Antibody Fv design against ferrous iron transport protein A

The target is ferrous iron transport protein A from a Bacillota bacterium. Its binding site spans strands, loops and parts of helices, with hydrophobic side chains lying among charged ones. The binder is an antibody Fv. All structures here, and every gain or loss in binding, are computed and have not been measured.

Target sequence: MAGRSYKTEKVVSLAALSPWEKGIILRLPEDWLLVRRLAACGLLPGVEVVVQRRQPAYIIQAGAARIALDRRTAAGIMVLTGGEQ

Starting design: VH: EVQLVESGGGLEQPGGSLRLSCAGSGFTFSSTEMTWVRQAPGKGLEWVSSINPSSSSIYYADSVKGRFTISRDNSKNTLYLQMNSLRAEDTAVYYCAKDYGASGYSYDLEGMDVWGQGTTVTVSS VL: DIVMTQSPLSLPVTPGEPASISCRSSQSLYYVGRVHLLDWYLQKSGQSPQLLIYLNYLRASGVPDRFSGSGSGTDFTLKISRVEAEDVGFYYCMQSYSDLETFGQGTKLEIK

Modelled complex:
């Protein structure tokens, strides 16, 4: 049986991640007030996040914090995903 | 199919003006950063100007600042470059390019993934 | 402005052999993780430029895996593991770290 393969790295919206997928934040939305709120929650470029749940809201694990985001906000956060499994 | 088509190039005298257009199709133009890049005959690529989706962030190369104005009309899916006070060194093929994807999963970190065919501007002195 | 310096400016290659193009920036292009804000473009004769590599190491859609990007800080390299005839053209690196984007001067890849 072939072993597991490397997943190609790509840049996607946080909203495109499945539960338990992880990514490294590359960019936050352009909305300055939203950026301030996300940054206050610890969601910054370079932070690794894991999507725990997508319904009824996006529940994101970032370090020790769990953050609830609506879909529009999650869609505006770009992450680097893939790589070693 | 994603397409960009430039138009409006032509022959002008120094001090003259031209307005370039770039029509976009096959992507969500209104959420996409747009860029003009030029290439003088036999020379390399030179970034000219970029504009974000809302037109709230606009940047120019020093060589064109104060003379060129980038703009967009999201209702017409069209990017513009108003070129005033033309100089001989503005002679080039002008390309428009989209910077990040309108697929909803990419943004300004992906580079210029689609380019038009270019439109030629000649300023003879 | 961030200056991008490419070398060599002309690169004659025998088909089937590897090629390597260097790009050096006047300041760090590091962003986060492995990501550096530098792209590579190819312009074939008579054509518009096409994106090859973005964020230093990610291949654009449809780009063959014989193309790879690497480097860090201020020193970056585009490699072609086995040059094919269709790879002939001008290669440009470009930084998007600054709001004032800049290209390298270009490298002409040609068949010996």
């Amino acid at each position: 049986m072939a072993g597991r393969s490397y997943k190609t790295e790509k840049v996607v919206s946080l909203a495109a991640l499945s539960p338990w997928e992880k990514g490294i934040i590359l960019r936050l939305p352009e909305d300055w007030l939203l950026v301030r709120r996300l940054a206050a929650c610890g969601l910054l470029p370079g932070v690794e996040v894991v999507v725990q749940r997508r319904q009824p809201a996006y529940i994101i694990q970032a370090g020790a914090a769990r953050i609830a985001l609506d879909r529009r906000t999650a869609a505006g956060i770009m992450v680097l995903t893939g790589g070693e499994q | 199919e994603v397409q960009l088509v430039e138009s409006g190039g032509g022959l002008e005298q120094p001090g003259g003006s031209l307005r370039l257009s770039c029509a976009g199709s096959g992507f969500t133009f209104s959420s996409t950063e747009m860029t003009w890049v030029r290439q003088a005959p036999g020379k390399g690529l030179e970034w000219v100007s970029s504009i974000n989706p809302s037109s709230s962030s606009i940047y120019y190369a020093d060589s064109v600042k104060g003379r060129f104005t980038i703009s967009r009309d999201n209702s017409k899916n069209t990017l513009y470059l108003q070129m005033n006070s033309l100089r001989a060194e503005d002679t080039a093929v002008y390309y428009c390019a989209k910077d990040y994807g309108a697929s909803g999963y990419s943004y300004d970190l992906e580079g210029m993934d689609v380019w038009g065919q270019g439109t030629t501007v000649t300023v003879s002195s | 402005d961030i200056v991008m310096t490419q070398s060599p400016l002309s690169l004659p290659v025998t088909p089937g052999e590897p090629a390597s193009i260097s790009c050096r920036s006047s300041q760090s292009l590091y962003y986060v993780g492995r990501v550096h804000l530098l792209d590579w473009y190819l312009q074939k004769s008579g054509q518009s430029p096409q994106l090859l590599i973005y964020l230093n190491y990610l291949r654009a859609s449809g780009v063959p895996d014989r193309f790879s990007g690497s480097g860090s800080g201020t020193d970056f390299t585009l490699k072609i593991s086995r040059v094919e005839a269709e790879d002939v053209g001008f290669y440009y690196c470009m930084q998007s770290y600054s709001d004032l984007e800049t290209f390298g001067q270009g490298t002409k890849l040609e068949i010996k």

Residues are numbered sequentially along each chain, not by an antibody scheme. Binder residues are marked heavy or light, and all others belong to the target. Each round starts from the baseline, the best design so far.

Round 1 makes light L55I in CDR-L2, where the leucine grazes target V11 and L26. What follows for binding is a predicted impairment. The variant cannot be placed reliably on the target. Isoleucine is the same size but branches nearer the backbone, which may fit this position poorly.

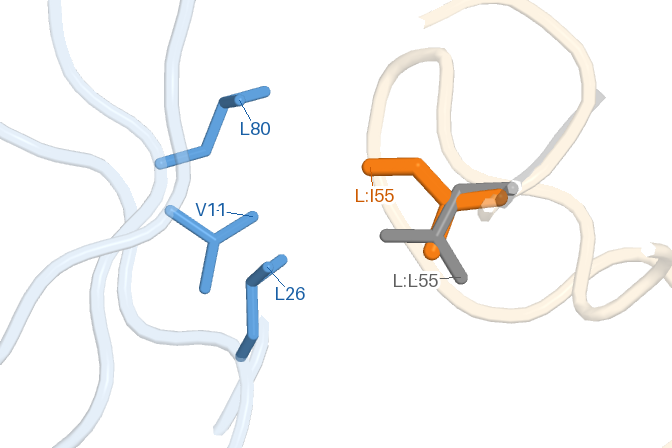
Light L55I beside target V11, L26 and L80, with the old side chain gray, the new one orange and target residues blue. Each close-up shows one of several predicted models, with close polar atoms joined by dashes; the text counts only contacts that most of the models share.

Round 2 makes heavy A102K in CDR-H3, where the alanine has no consistent target contact. The mutation is expected to strengthen the complex, and it enters the baseline. The pose shifts, the lysine brushes target R27 and E30, and light V32 gains contact with P45. A positive charge near E30 may help, though no salt bridge appears and the gain could come from the shift.

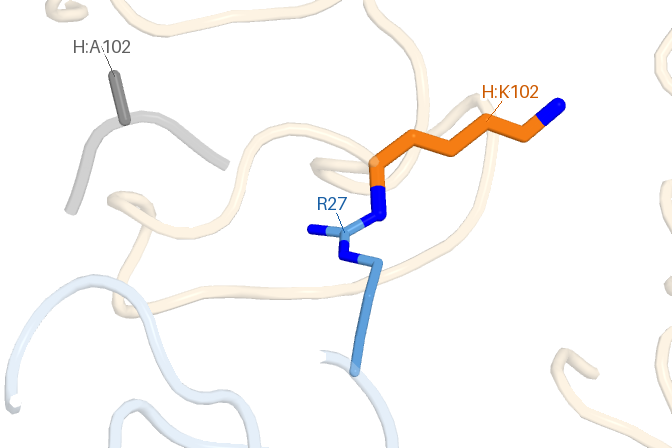
Heavy A102K beside target R27.

Round 3 pairs heavy Y105R with heavy L109V. The tyrosine rests on target A75 and G76, and the leucine grazes V11 and M78. Versus the baseline, this variant is predicted to bind about equally well, and it is not kept. The arginine finds no lasting partner, the valine grazes V11, and heavy P53 settles against E30. Losses and gains may cancel.

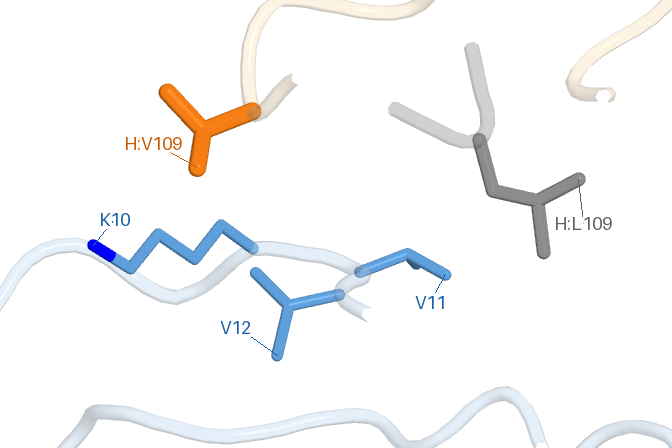
Heavy L109V beside target K10, V11 and V12.

Round 4 combines heavy S103D, heavy L109Y and light R34N. The serine's backbone hydrogen-bonds to target R27, the leucine skims V11 and M78, and the arginine forms a salt bridge with E9. The computed result is impaired binding, so the baseline stands. No dependable pose emerges. Asparagine cannot keep the salt bridge, a plausible cost, but the other mutations may contribute.

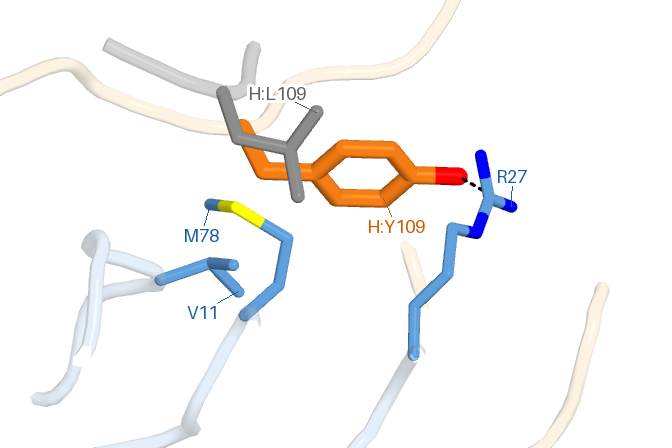
Heavy L109Y beside target V11, R27 and M78.

Round 5 tries heavy S103D with light Y31R. The serine's backbone bonds to target R27, while the CDR-L1 tyrosine lies against L26 and P45 and hydrogen-bonds to the L26 backbone. The pair is expected to weaken the complex greatly and is dropped. The new contacts are uncertain, but arginine probably substitutes poorly for a ring on this hydrophobic patch.

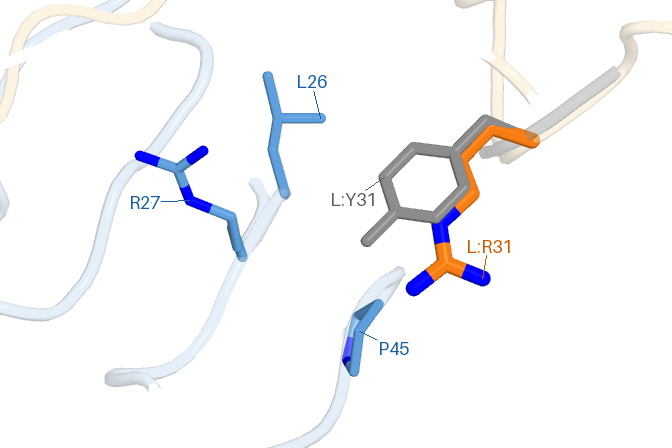
Light Y31R beside target L26, R27 and P45.

Round 6 makes heavy Y107P, heavy L109V and light Y31E. The heavy tyrosine lies on target S13, A15 and A16, the leucine skims V11 and M78, and the light tyrosine covers L26 and P45. Versus the baseline, this is predicted to be a far weaker binder, and it is discarded. Its placement is unclear. A charge on the hydrophobic patch and a proline constraining CDR-H3 are both plausible causes.

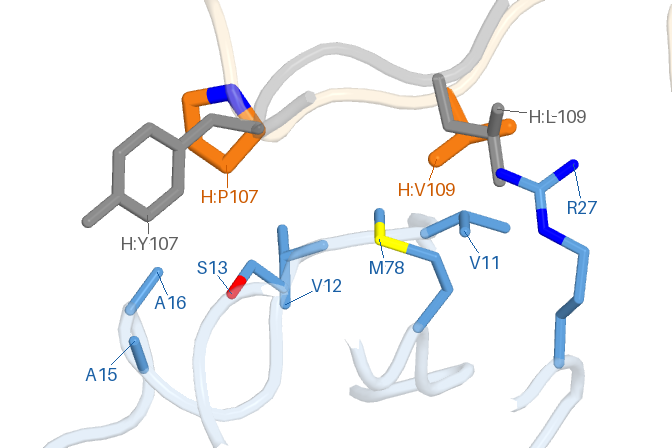
Heavy L109V and Y107P beside target V11, S13, A15, A16 and M78.

Round 7 makes light Y57V in CDR-L2, where the tyrosine leans on target E9 and hydrogen-bonds to it. What follows is a modelled loss in binding, and the tyrosine stays. The variant has no trustworthy pose, but a short, nonpolar valine cannot supply that hydrogen bond, which likely matters.

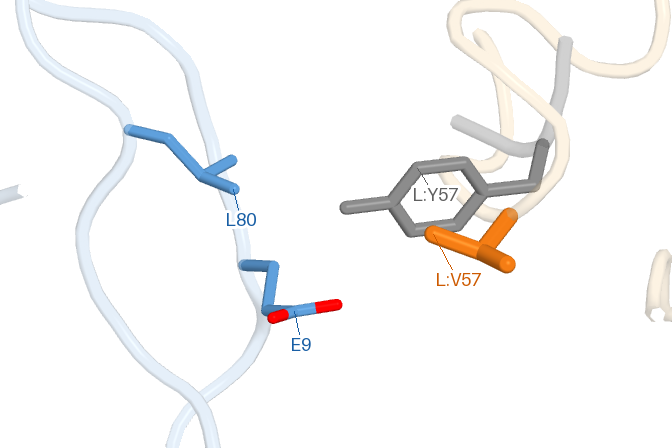
Light Y57V beside target E9 and L80.

Round 8 pairs heavy G104I with light Y31I. The glycine lightly touches target R27 and the stretch from A75 to M78, and the tyrosine covers L26 and P45. These mutations are expected to weaken the complex severely, and neither is kept. With no reliable pose, the cause is open. Isoleucine may crowd the glycine's position, and hydrophobicity alone may not replace the tyrosine's ring and hydroxyl.

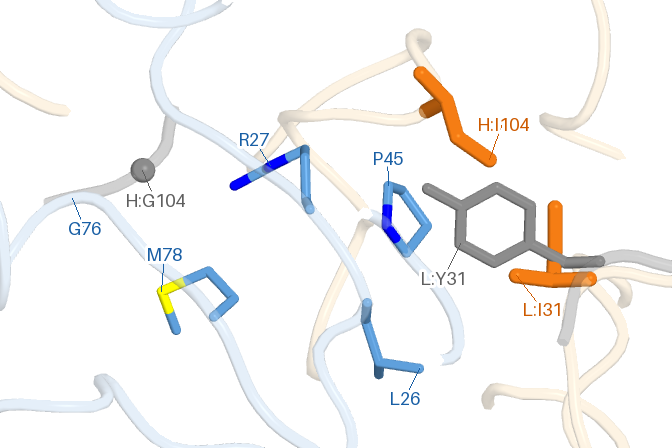
Heavy G104I and light Y31I beside target L26, R27, P45, G76 and M78.

Round 9 makes heavy D99E and heavy K102G. The aspartate has no regular target partner, and the lysine brushes R27 and E30. The variant is predicted to bind more weakly than the baseline and is set aside. Its contacts cannot be assigned. Removing the lysine plausibly undoes the gain from round 2, though the longer acid may also cost something.

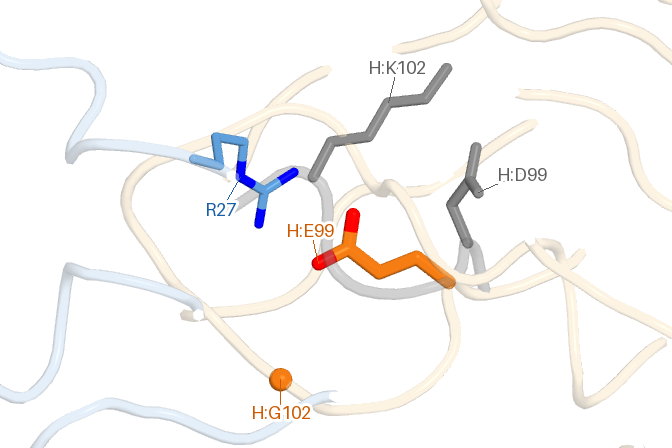
Heavy K102G and D99E beside target R27.

Round 10 makes heavy G101L and light L58I. The glycine's backbone bonds to target R27, and the light leucine rests on E9. The computed effect on binding is roughly neutral, and the baseline is unchanged. Heavy L101 holds no persistent contact, while light I58 skims E9, K10, V11 and L80. That backbone bond seems dispensable here.

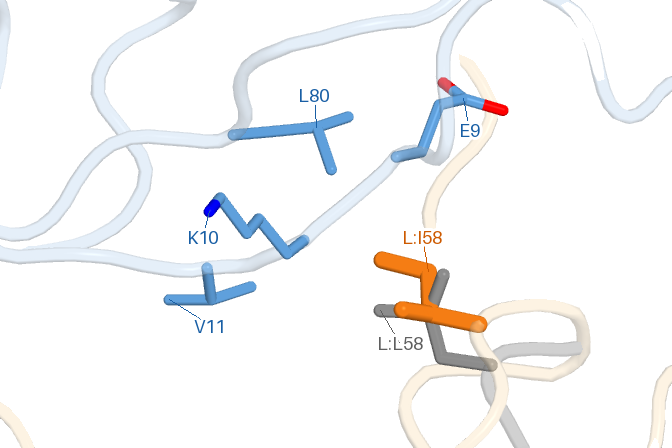
Light L58I beside target E9, K10, V11 and L80.

Round 11 combines light Y31D, light Y57R and light L58I. The first tyrosine covers target L26 and P45, and the other two residues contact E9. The set is expected to weaken the complex greatly and is dropped. No clear pose results. Every variant that replaces light Y31 has fallen sharply, which implicates its loss, although it is never mutated alone.

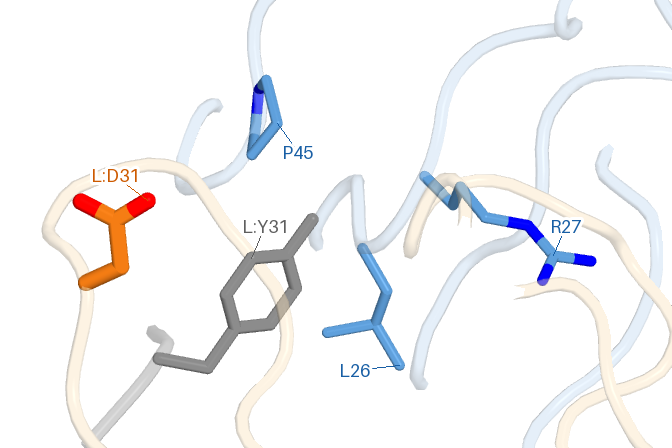
Light Y31D beside target L26, R27 and P45.

Round 12 tries light Y57R with heavy D108N. The tyrosine hydrogen-bonds to target E9, and the aspartate has no stable contact. This variant is predicted to be the stronger binder and becomes the baseline. Light R57 forms a salt bridge with E9, and heavy N108 grazes R27. Either may help. Unlike valine, arginine keeps a polar link to E9 and adds a complementary charge, so it probably was not the main problem in round 11.

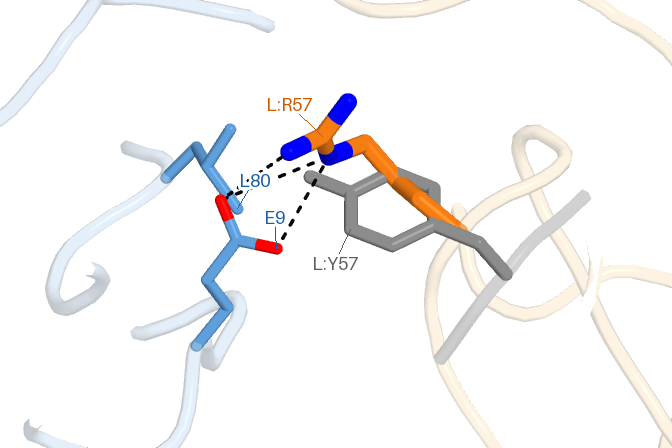
Light Y57R beside target E9 and L80.

Round 13 makes heavy S106Y, heavy E110L and light G33P. Only the serine consistently engages the target, through a backbone hydrogen bond to R27. What follows for binding is a predicted enhancement, and all three are carried forward. In a shifted pose, heavy Y106 lies on L28 and P45, heavy L110 rests against R27, and light P33 brushes I24 and G46. Heavy D99 gains a salt bridge with R27. Heavy Y100 takes over the V11 contact from heavy L109 and bonds to the V11 backbone. Broader packing and the new charge pair likely contribute, but no single mutation can be credited.

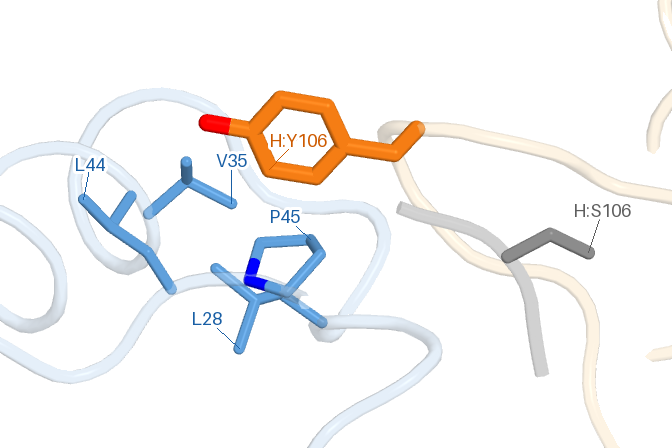
Heavy S106Y beside target L28, V35, L44 and P45.

Round 14 pairs heavy P53G in CDR-H2 with light S96G in CDR-L3. The proline grazes target E30, and the serine has no lasting contact. The pair is expected to strengthen the complex and joins the baseline. The backbones of heavy G53 and heavy S54 now bond to E30, and heavy K102 meets M78, while light G96 gains no partner. Replacing proline frees a backbone NH, which may help the loop hold the carboxylate.

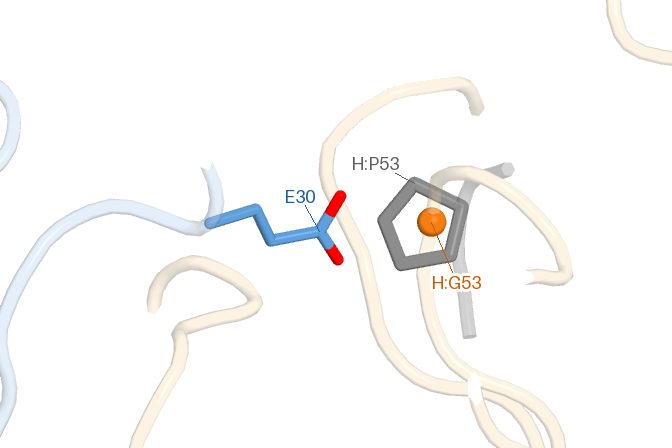
Heavy P53G beside target E30.

Round 15 makes heavy Y107G and light E101P, neither of which replaces a residue in steady contact with the target in the current pose. Versus the baseline, the variant is modelled as the stronger binder, and it is adopted. The backbones of heavy G107 and heavy Y106 gain hydrogen bonds to R27. Glycine may let CDR-H3 bend around that arginine. Light P101 makes no regular contact, so any contribution from it is unexplained.

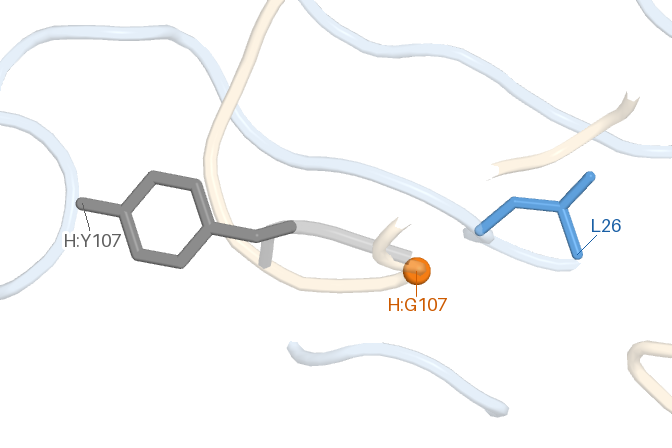
Heavy Y107G beside target L26.

Round 16 makes heavy N108W and light Y54L. The asparagine's backbone now bonds to target R27, and the framework tyrosine rests on V11. The predicted consequence is impaired binding, and the baseline stands. Both contacts survive, so they do not explain the loss.

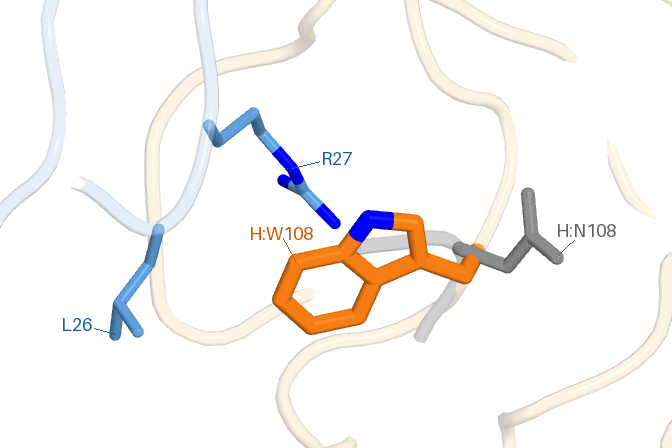
Heavy N108W beside target L26 and R27.

The best design comes from round 15 and is predicted to bind far better than the start, with a confidently modelled interface. It carries heavy P53G, A102K, S106Y, Y107G, D108N and E110L, and light G33P, Y57R, S96G and E101P.

Final design: VH: EVQLVESGGGLEQPGGSLRLSCAGSGFTFSSTEMTWVRQAPGKGLEWVSSINGSSSSIYYADSVKGRFTISRDNSKNTLYLQMNSLRAEDTAVYYCAKDYGKSGYYGNLLGMDVWGQGTTVTVSS VL: DIVMTQSPLSLPVTPGEPASISCRSSQSLYYVPRVHLLDWYLQKSGQSPQLLIYLNRLRASGVPDRFSGSGSGTDFTLKISRVEAEDVGFYYCMQGYSDLPTFGQGTKLEIK

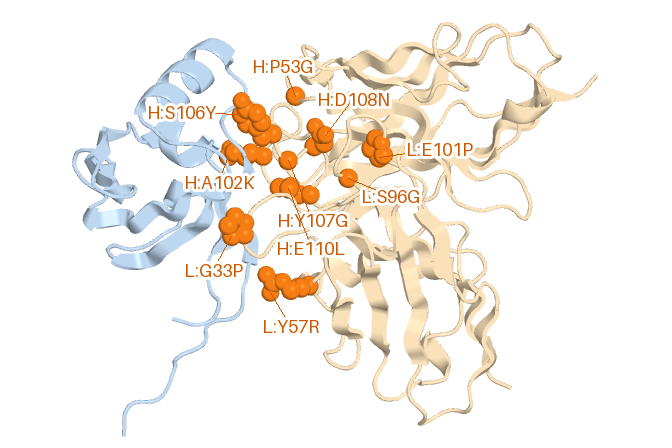
The whole final complex, with the target pale blue, the binder pale orange and side chains that differ from the start as orange spheres.

On the light chain, the predictions favor a tyrosine at 31 that covers target L26 and P45 and bonds to the L26 backbone. They also favor arginines at light 34 and 57 paired with target E9, and leucine over isoleucine at light 55.

On the heavy chain, they favor a CDR-H3 that surrounds target R27 with backbone hydrogen bonds, supported by aspartate at 99, glycine at 107 and leucine at 110. Lysine suits heavy 102, and tyrosines at heavy 100, 105 and 106 cover target V11, W32 and L28 respectively. Glycine at heavy 53 offers its backbone to target E30. Most of these preferences rest on grouped mutations or modelled contacts.

The predictions argue most strongly against charged or aliphatic replacements for light Y31. They also disfavor taking polar partners away from target E9.